The binder covered a surface of the target, a VOC domain-containing protein from Actinomycetota, made up of β-strands and adjoining loops. Exposed aromatic and aliphatic side chains lay there alongside several arginines. The binder was a 74-residue miniprotein with three helices.

Target sequence: MKLWNVGGKVADLDLEEAFLRAMGADVVGRQPVFVDGEEGELLFTQVGDTRVLVFEEVNYERALDHPLKNGWTHIVFEVDDFDATFERLSAAGGRVIQGPSVVDATFSKRKIAFFESPGGCIYEVFTELPRD

Starting binder sequence: GRKNYKLKITPEQERAIEKGLDFLEFGLMSAGTPEQLSVVLRHAMREFGLDPTDENVAEFEDFLAELFEEARRR

This is the structural model for those sequences.
Amino acid sequence: MKLWNVGGKVADLDLEEAFLRAMGADVVGRQPVFVDGEEGELLFTQVGDTRVLVFEEVNYERALDHPLKNGWTHIVFEVDDFDATFERLSAAGGRVIQGPSVVDATFSKRKIAFFESPGGCIYEVFTELPRD
Amino acid sequence: GRKNYKLKITPEQERAIEKGLDFLEFGLMSAGTPEQLSVVLRHAMREFGLDPTDENVAEFEDFLAELFEEARRR
């Protein structure tokens, strides 16, 4: 298992980009992303080997039954055995926000789920799948 | 082996694109339609100093497919 990225939500990506640059983060860039077919924007940064991604709207936000505040919203883990992990997190009291689902994109294929822990923290878990 | 493209990509541009594959992958994965994919590809091309004509976008997509395949062989 490895930490893939830290995710966050902010109102103003320009202000956050400037703050992360002042901290010493490597700003990789900005790019369009789509949330339920609607265009949003991602700010992609890197701190050493750690990816720090910031959004105006996060991809699971509309699936929550409560508001999502600005701040660090979730942590993403790449896992070796997705099904075993999914079962362990469910047994530990994790609530599935979204998934499990397969994202079969042009350049990558992943099995993904989002959990809210009993403590109220949000986690994404994913594994890479062989492409067709 | 890399396809022979009409789209001119300098060695400097290629290195920048290779270094940015994780960045590119995120936007590309979010695109669920050809129109959305085109938005992401054209934005990426502009970020790397490439001209996003329709013909060039198609070649850029093929180029990225080669780079992602090479990265997975690591």
């Amino acid at each position: 298992m490895k930490l893939w990225n830290v995710g966050g939500k902010v109102a103003d990506l320009d202000l956050e980009e400037a703050f992360l640059r002042a901290m010493g983060a490597d700003v990789v860039g900005r790019q369009p992303v789509f949330v339920d077919g609607e265009e949003g924007e991602l700010l992609f940064t890197q701190v050493g080997d750690t990816r720090v991604l910031v959004f105006e709207e996060v991809n699971y936000e509309r699936a929550l039954d409560h508001p999502l505040k600005n701040g660090w919203t979730h942590i993403v883990f790449e896992v070796d055995d997705f099904d075993a992990t999914f079962e362990r997190l469910s047994a530990a009291g994790g609530r599935v926000i979204q998934g499990p689902s397969v994202v079969d994109a042009t350049f990558s294929k992943r099995k993904i789920a989002f959990f809210e822990s009993p403590g109220g923290c949000i986690y994404e878990v994913f594994t890479e799948l062989p492409r067709d | 082996g890399r396809k022979n493209y009409k789209l001119k990509i300098t060695p400097e541009q290629e290195r920048a694109i290779e270094k940015g594959l994780d960045f590119l992958e995120f936007g590309l994965m979010s695109a669920g339609t050809p129109e959305q994919l085109s938005v992401v590809l054209r934005h990426a091309m502009r970020e790397f100093g490439l001209d996003p004509t329709d013909e060039n976008v198609a070649e850029f997509e093929d180029f990225l497919a080669e780079l992602f395949e090479e990265a997975r062989r690591r």

All structures, and every gain, loss or lack of effect described here, were computed rather than measured. Each design was compared with the template, the best design up to that point, and all replacements were in the binder.

## Design 1: position 15

Arg15→Ala removed a long, charged side chain from helix 1 that had no stable contact with the target. The replacement was predicted to be neutral. Alanine made no contact either, consistent with a position outside the interface, and the template was retained.

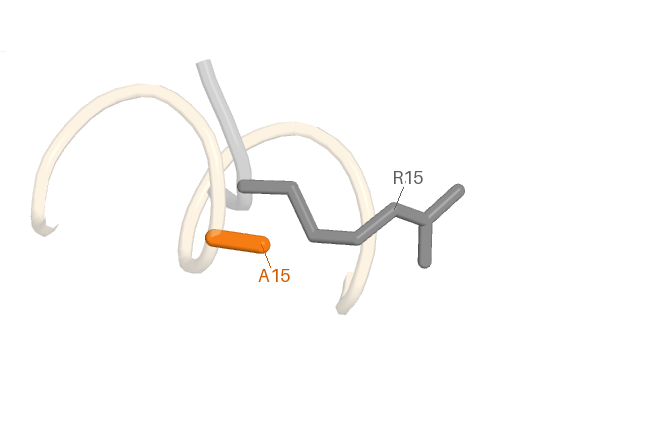
Arg15→Ala, with no target residue near enough to draw; close-ups show the old side chain in gray, the new one in orange and target residues in blue. Here and below, any dashes link polar atoms that lie close in one sampled model; the text goes by what most predictions agree on, which may be fewer bonds.

## Design 2: positions 26, 30 and 68

Phe26→Leu, Ser30→Val and Phe68→Trp were combined. Phe26 had rested on target Leu42 and Leu53, and Phe68 on target Phe107. Ser30, in the loop after helix 1, had touched target Val33 and Phe34 and hydrogen-bonded to the Phe34 backbone.

The calculation strongly disfavored the combination. Leu26 and Trp68 kept their predecessors' partners, but Val30, lacking a hydroxyl, touched only Val33. The lost hydrogen bond may have contributed, although no replacement was isolated.

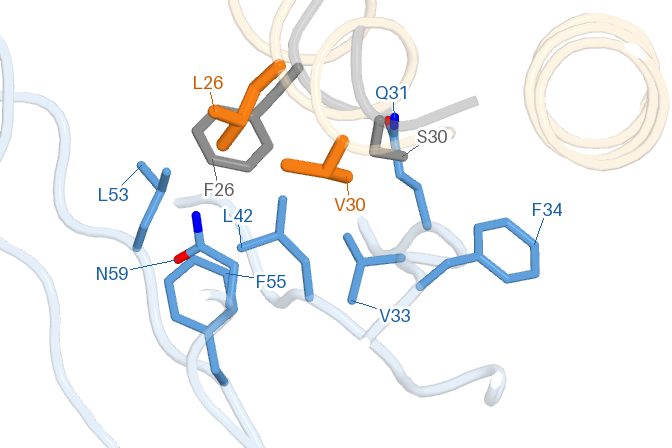
Phe26→Leu and Ser30→Val, with target Val33, Phe34, Leu42 and Leu53.

## Design 3: positions 22 and 29

Asp22→Met and Met29→Thr altered helix 1, where Asp22 had formed a salt bridge with target Arg51 and Met29 had lain against target Ala105, Ser108 and Arg110. The pair was expected to hurt. Met22 touched target Trp4 and Arg51 without pairing charges, and the short Thr29 reached only Ala105. Either loss could account for the result.

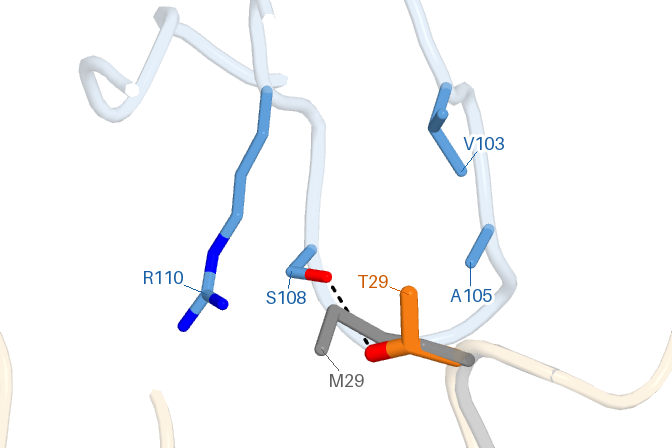
Met29→Thr, with target Val103, Ala105, Ser108 and Arg110.

## Design 4: position 65

Ala65→Phe enlarged a helix 3 residue that touched target Phe107. The calculation was indifferent to it. The new ring met the same partner, so the extra bulk apparently added little, and the template stayed unchanged.

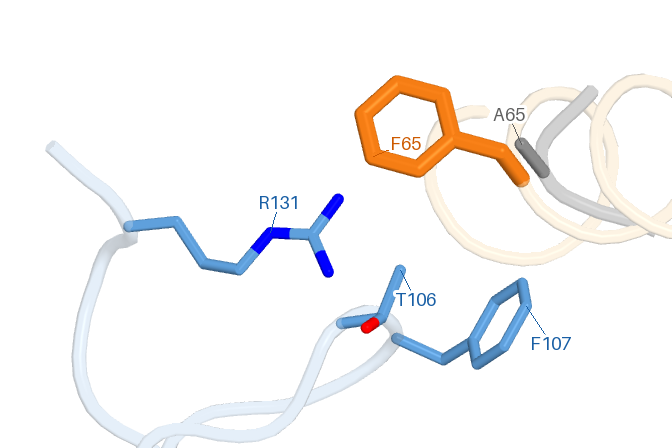
Ala65→Phe, with target Thr106, Phe107 and Arg131.

## Design 5: positions 24 and 39

Leu24→Gln changed a helix 1 residue that only grazed target Gln31, while Val39→Leu changed a helix 2 residue seated on target Pro32 and Phe34. Together they were predicted to be deleterious. Gln24 remained peripheral, and Leu39 exchanged Phe34 for target Glu39, plausibly a poorer neighbor for a nonpolar group. The two effects could not be separated.

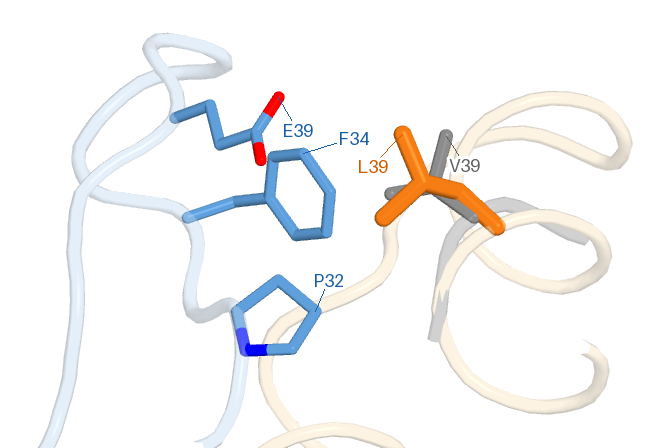
Val39→Leu, with target Pro32, Phe34 and Glu39.

## Design 6: position 28

Leu28→Val shortened a helix 1 side chain lying against target Phe107. It was expected neither to help nor to hurt, and was not adopted. Valine kept that contact and also touched target Thr106, suggesting that either aliphatic residue sufficed.

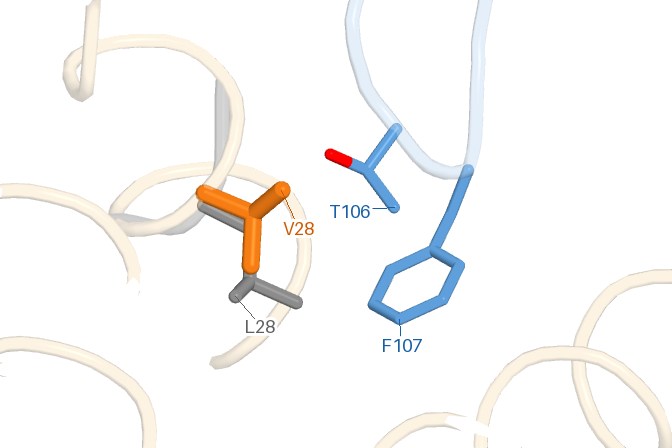
Leu28→Val, with target Thr106 and Phe107.

## Design 7: position 26

Phe26→Glu put an acid in place of the helix 1 ring that contacted target Leu42 and Leu53. This replacement was favored by the calculation, and the design became the template. Glutamate kept both partners and added target Phe44. Its methylene groups could supply nonpolar contact while its carboxylate may have suited nearby target Arg110, although this model showed no salt bridge between them.

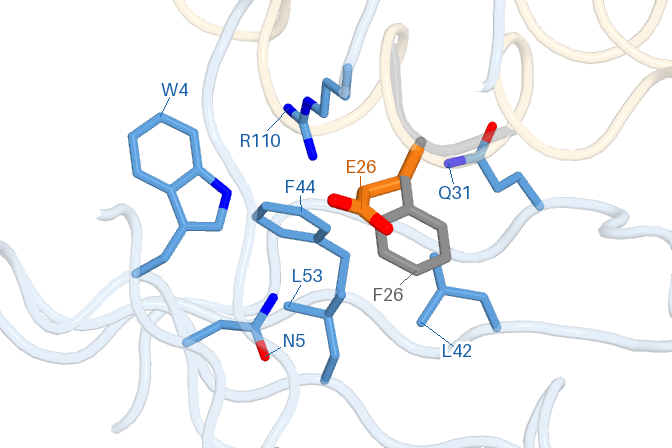
Phe26→Glu, with target Trp4, Leu42, Phe44, Leu53 and Arg110.

## Design 8: positions 32 and 71

Gly32→Arg, in the loop, and Ala71→Arg, in helix 3, replaced small residues with no persistent target contact. The pair was predicted to be beneficial, and both were carried forward. Arg32 brushed target Val103, Arg71 brushed target Ser108, and binder Arg72 now lay against target Arg131. These marginal contacts did not clearly explain the gain.

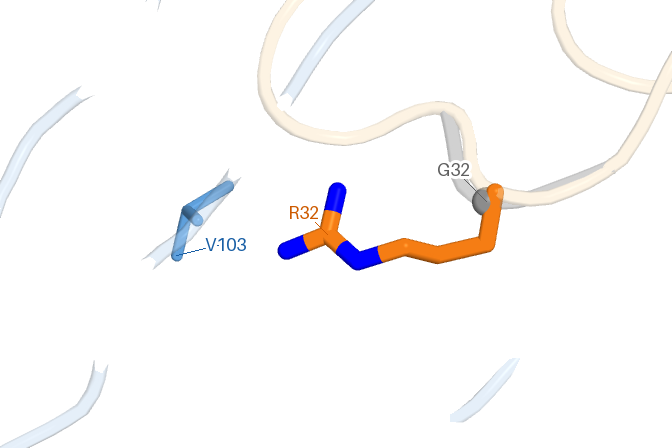
Gly32→Arg, with target Val103.

## Design 9: position 24

Leu24→Asn introduced a small polar residue where leucine had scarcely reached target Gln31. A strongly deleterious effect was predicted. Asparagine was equally peripheral, but binder Glu25 lost its hold on target Ser108, and binder Glu26 left target Phe44. Leucine may therefore have acted indirectly, by supporting the fold or placement of helix 1.

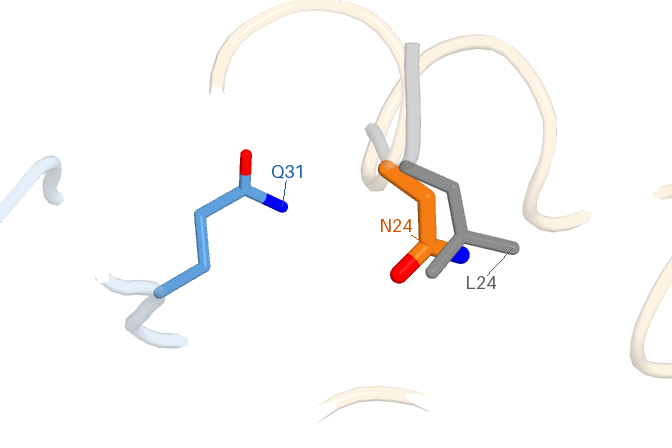
Leu24→Asn, with target Gln31.

## Design 10: positions 24, 39 and 61

Leu24→Phe, Val39→Arg and Glu61→Gln were made together. The original residues had, respectively, grazed target Gln31, rested on target Pro32 and Phe34, and touched target Phe107. The set was disfavored by the calculation.

The new residues kept those partners, and Arg39 added a salt bridge with target Glu39. However, binder Glu26 again left target Phe44, and binder Val40 left Phe34. A poor fit at position 24 was one possible cause.

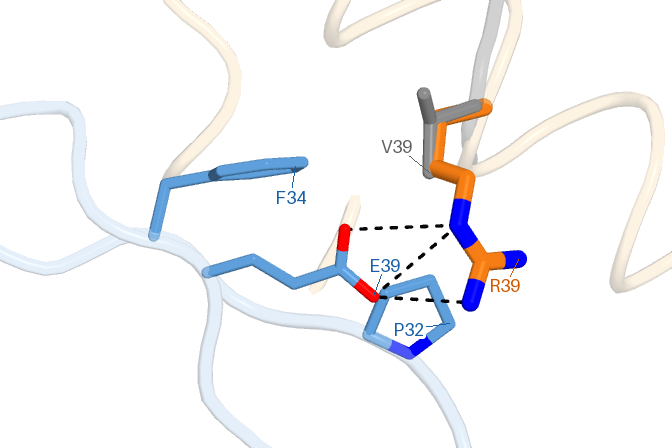
Val39→Arg, with target Pro32, Phe34 and Glu39.

## Design 11: positions 39 and 47

Val39→Arg was paired with Glu47→Gln in helix 2. Valine had contacted target Pro32 and Phe34, while Glu47 had lightly touched target Arg30. The predicted effect was neutral, and neither was retained. Arg39 again paired with target Glu39, and Gln47 hydrogen-bonded to the backbone of target Val28. Such exposed polar contacts may gain little over interactions with water.

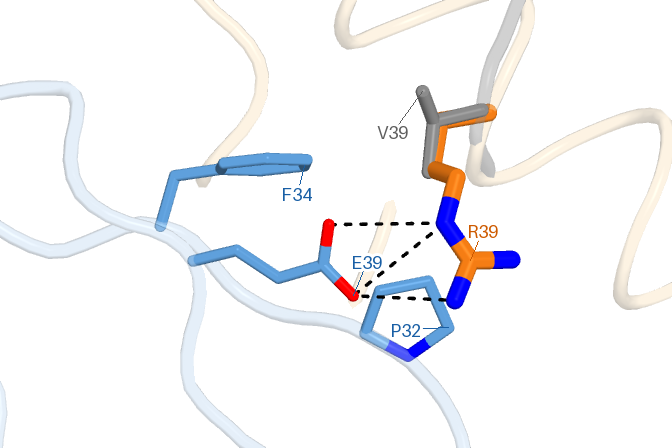
Val39→Arg in the design containing Gln47, with target Pro32, Phe34 and Glu39.

## Design 12: positions 22, 23 and 65

This design combined Asp22→Leu, Phe23→Leu and Ala65→Pro. Asp22 had paired with target Arg51, Phe23 had covered target Val28 through Gln31 and Phe44, and Ala65 had touched target Phe107. The calculation disfavored it.

Leu22 traded the salt bridge for contact with Phe44, Leu23 lost Arg30 and a backbone hydrogen bond to Gln31, and Pro65 no longer engaged the target. Proline may also have distorted helix 3, leaving several possible causes.

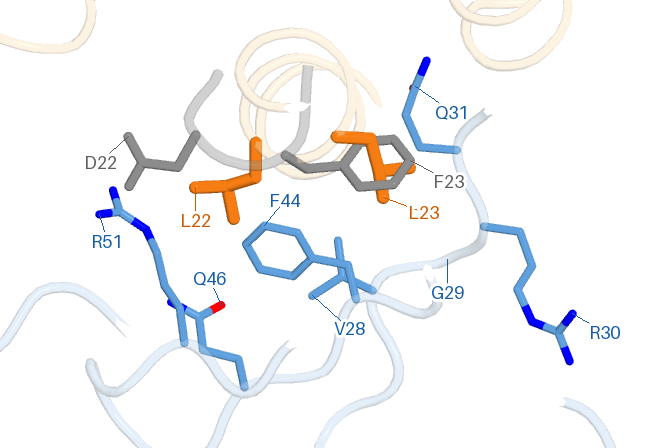
Phe23→Leu and Asp22→Leu, with target Val28 through Gln31, Phe44 and Arg51.

## Design 13: positions 30, 31 and 37

Ser30→Asp and Ala31→Ser in the loop accompanied Leu37→Tyr in helix 2. Ser30 had touched target Val33 and hydrogen-bonded to the backbone of target Phe34, Ala31 had grazed Phe34, and Leu37 had contacted target Thr106. These replacements were expected to hurt.

Tyr37 kept its partner, but Asp30 bonded to target Asn59 instead, and Ser31 made no lasting contact. Release of the loop from Phe34 was a plausible cause.

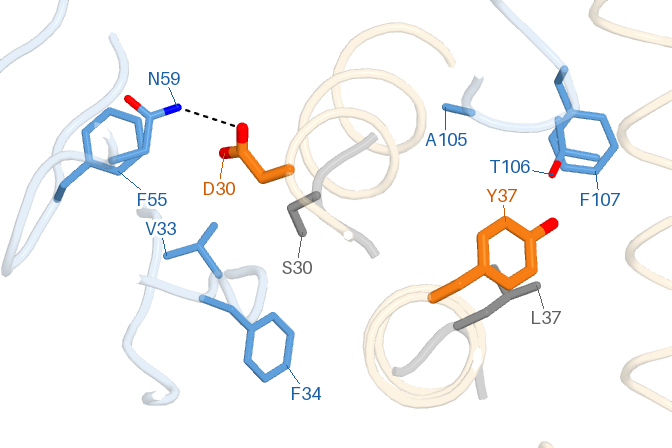
Ser30→Asp and Leu37→Tyr, with target Val33, Phe34, Asn59 and Thr106.

## Design 14: positions 32 and 68

Arg32→Tyr and Phe68→Asp replaced a loop residue skimming target Val103 and a helix 3 ring resting on target Phe107. The calculation predicted a large deleterious effect. Tyr32 had no stable partner, while Asp68 stayed against Phe107. Substituting a charge for an aromatic partner was probably costly, though the loss of Arg32 may also have mattered.

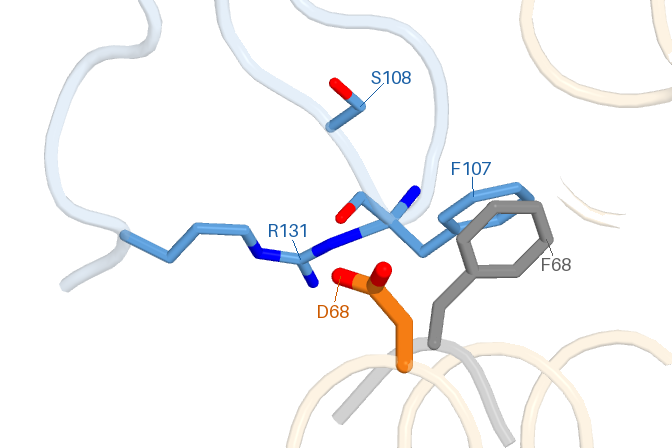
Phe68→Asp, with target Phe107, Ser108 and Arg131.

## Design 15: positions 29, 40 and 43

Met29→Tyr was combined with Val40→Gly and His43→Ser in helix 2. In the template, Met29 touched target Val103, Ser108 and Arg110, and Val40 touched target Phe34. His43 lay on target Gln31 and Pro32 and hydrogen-bonded to the backbone of target Arg30. The combination was expected to help and became the new template.

Tyr29 spanned Val103, Ala105 and Arg110, the Gly40 backbone hydrogen-bonded to Gln31, and Ser43 retained Pro32. Binder Glu47 took over the bond to Arg30, while binder Glu26 gained a hydrogen bond to target Trp4 and a salt bridge with Arg110. Smaller side chains may have let helix 2 settle closer, but no replacement could be credited alone.

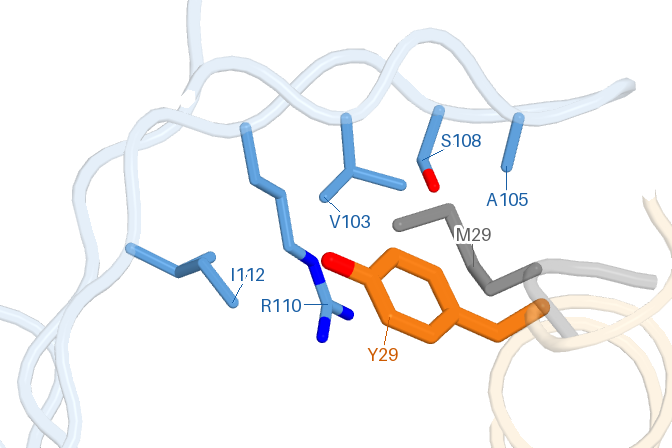
Met29→Tyr, with target Val103, Ala105, Ser108, Arg110 and Ile112.

## Design 16: positions 25 and 47

Glu25→Pro and Glu47→Tyr each removed an acid. Glu25, in helix 1, had touched target Ser108 and formed a salt bridge with target Arg110, despite lying near target Glu128. Glu47 had bonded to the backbone of target Arg30. The pair was strongly disfavored.

Pro25 touched only target Phe107, and Tyr47 moved to target Val28 and Gly29, while binder Phe23 lost Gly29 and Arg30. The missing salt bridge, helix strain from proline and crowding by tyrosine were all possible causes.

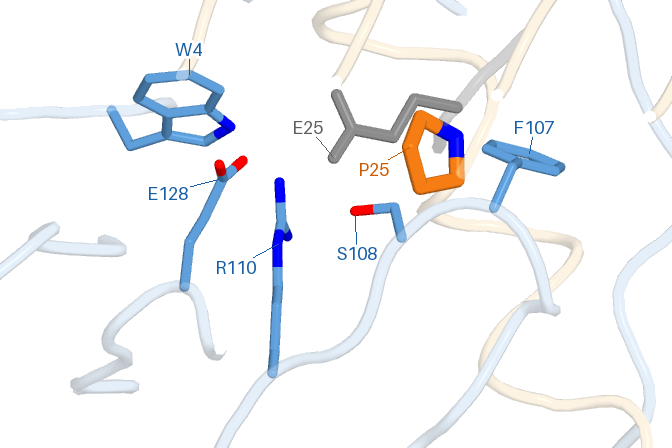
Glu25→Pro, with target Phe107, Ser108, Arg110 and Glu128.

## Design 17: positions 25 and 32

Glu25→Tyr replaced the acid that touched target Ser108 and paired with target Arg110, and Arg32→Ser shortened a residue skimming target Val103 and Ala105. The design was expected to hurt considerably. Tyr25 lay against Ser108 and Arg110 but offered no complementary charge, Ser32 lost contact, and binder Tyr29 left Ala105 and Arg110. The result was consistent with a need for an acid at position 25, although that replacement was never tested alone.

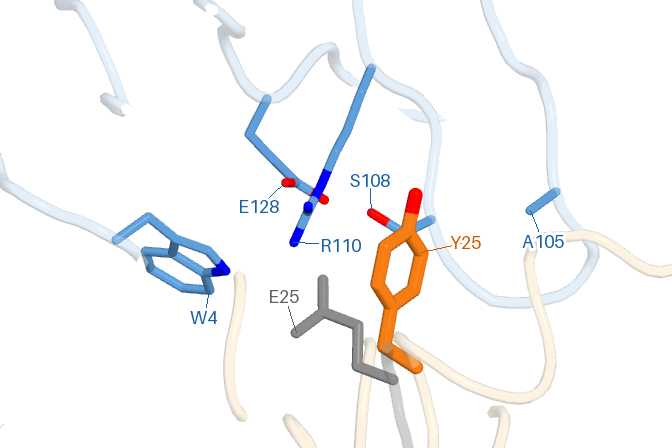
Glu25→Tyr, with target Ala105, Ser108, Arg110 and Glu128.

## The final template

Design 15 was the best overall. It carried Phe26→Glu, Met29→Tyr, Gly32→Arg, Val40→Gly, His43→Ser and Ala71→Arg. The calculation strongly favored it over the starting design and modelled its interface with confidence.

Final binder sequence: GRKNYKLKITPEQERAIEKGLDFLEEGLYSARTPEQLSVGLRSAMREFGLDPTDENVAEFEDFLAELFEERRRR

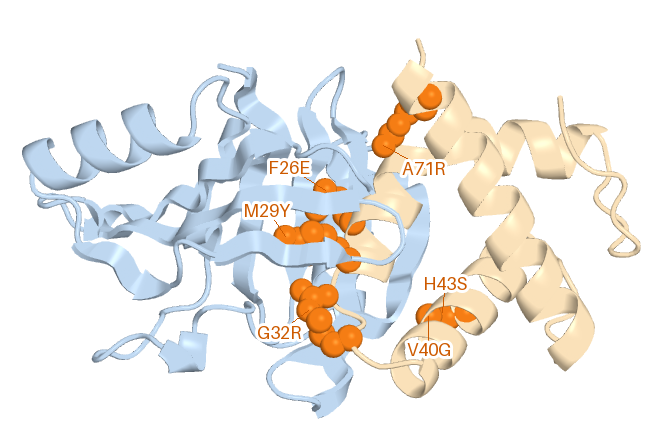
The final complex, with the target in pale blue, the binder in pale orange and the side chains that differ from the start as orange spheres.

The predictions favored a binder whose first helix presented acids to the target's arginines: Asp22 to Arg51, and Glu25 and Glu26 to Arg110. Nonpolar contact came from binder Phe23 on the target's Val28–Gln31 strand and Phe44, binder Tyr29 on target Val103 and Ala105, and binder Leu28, Leu64 and Phe68 around target Phe107. Along target Gln31 to Phe34, the preferred design used the Ser30 hydroxyl, a compact Val39 and small residues at 40 and 43. The support for most of these positions came from combined replacements.

The calculations argued against removing the acids at 22 and 25, losing the hydrogen bond from Ser30, placing a charge at 68 or putting proline in the helices. They also favored keeping Leu24 and Arg32, despite their slight contact with the target. Extra bulk at 65 and a design with an added salt bridge at 39 brought no predicted benefit.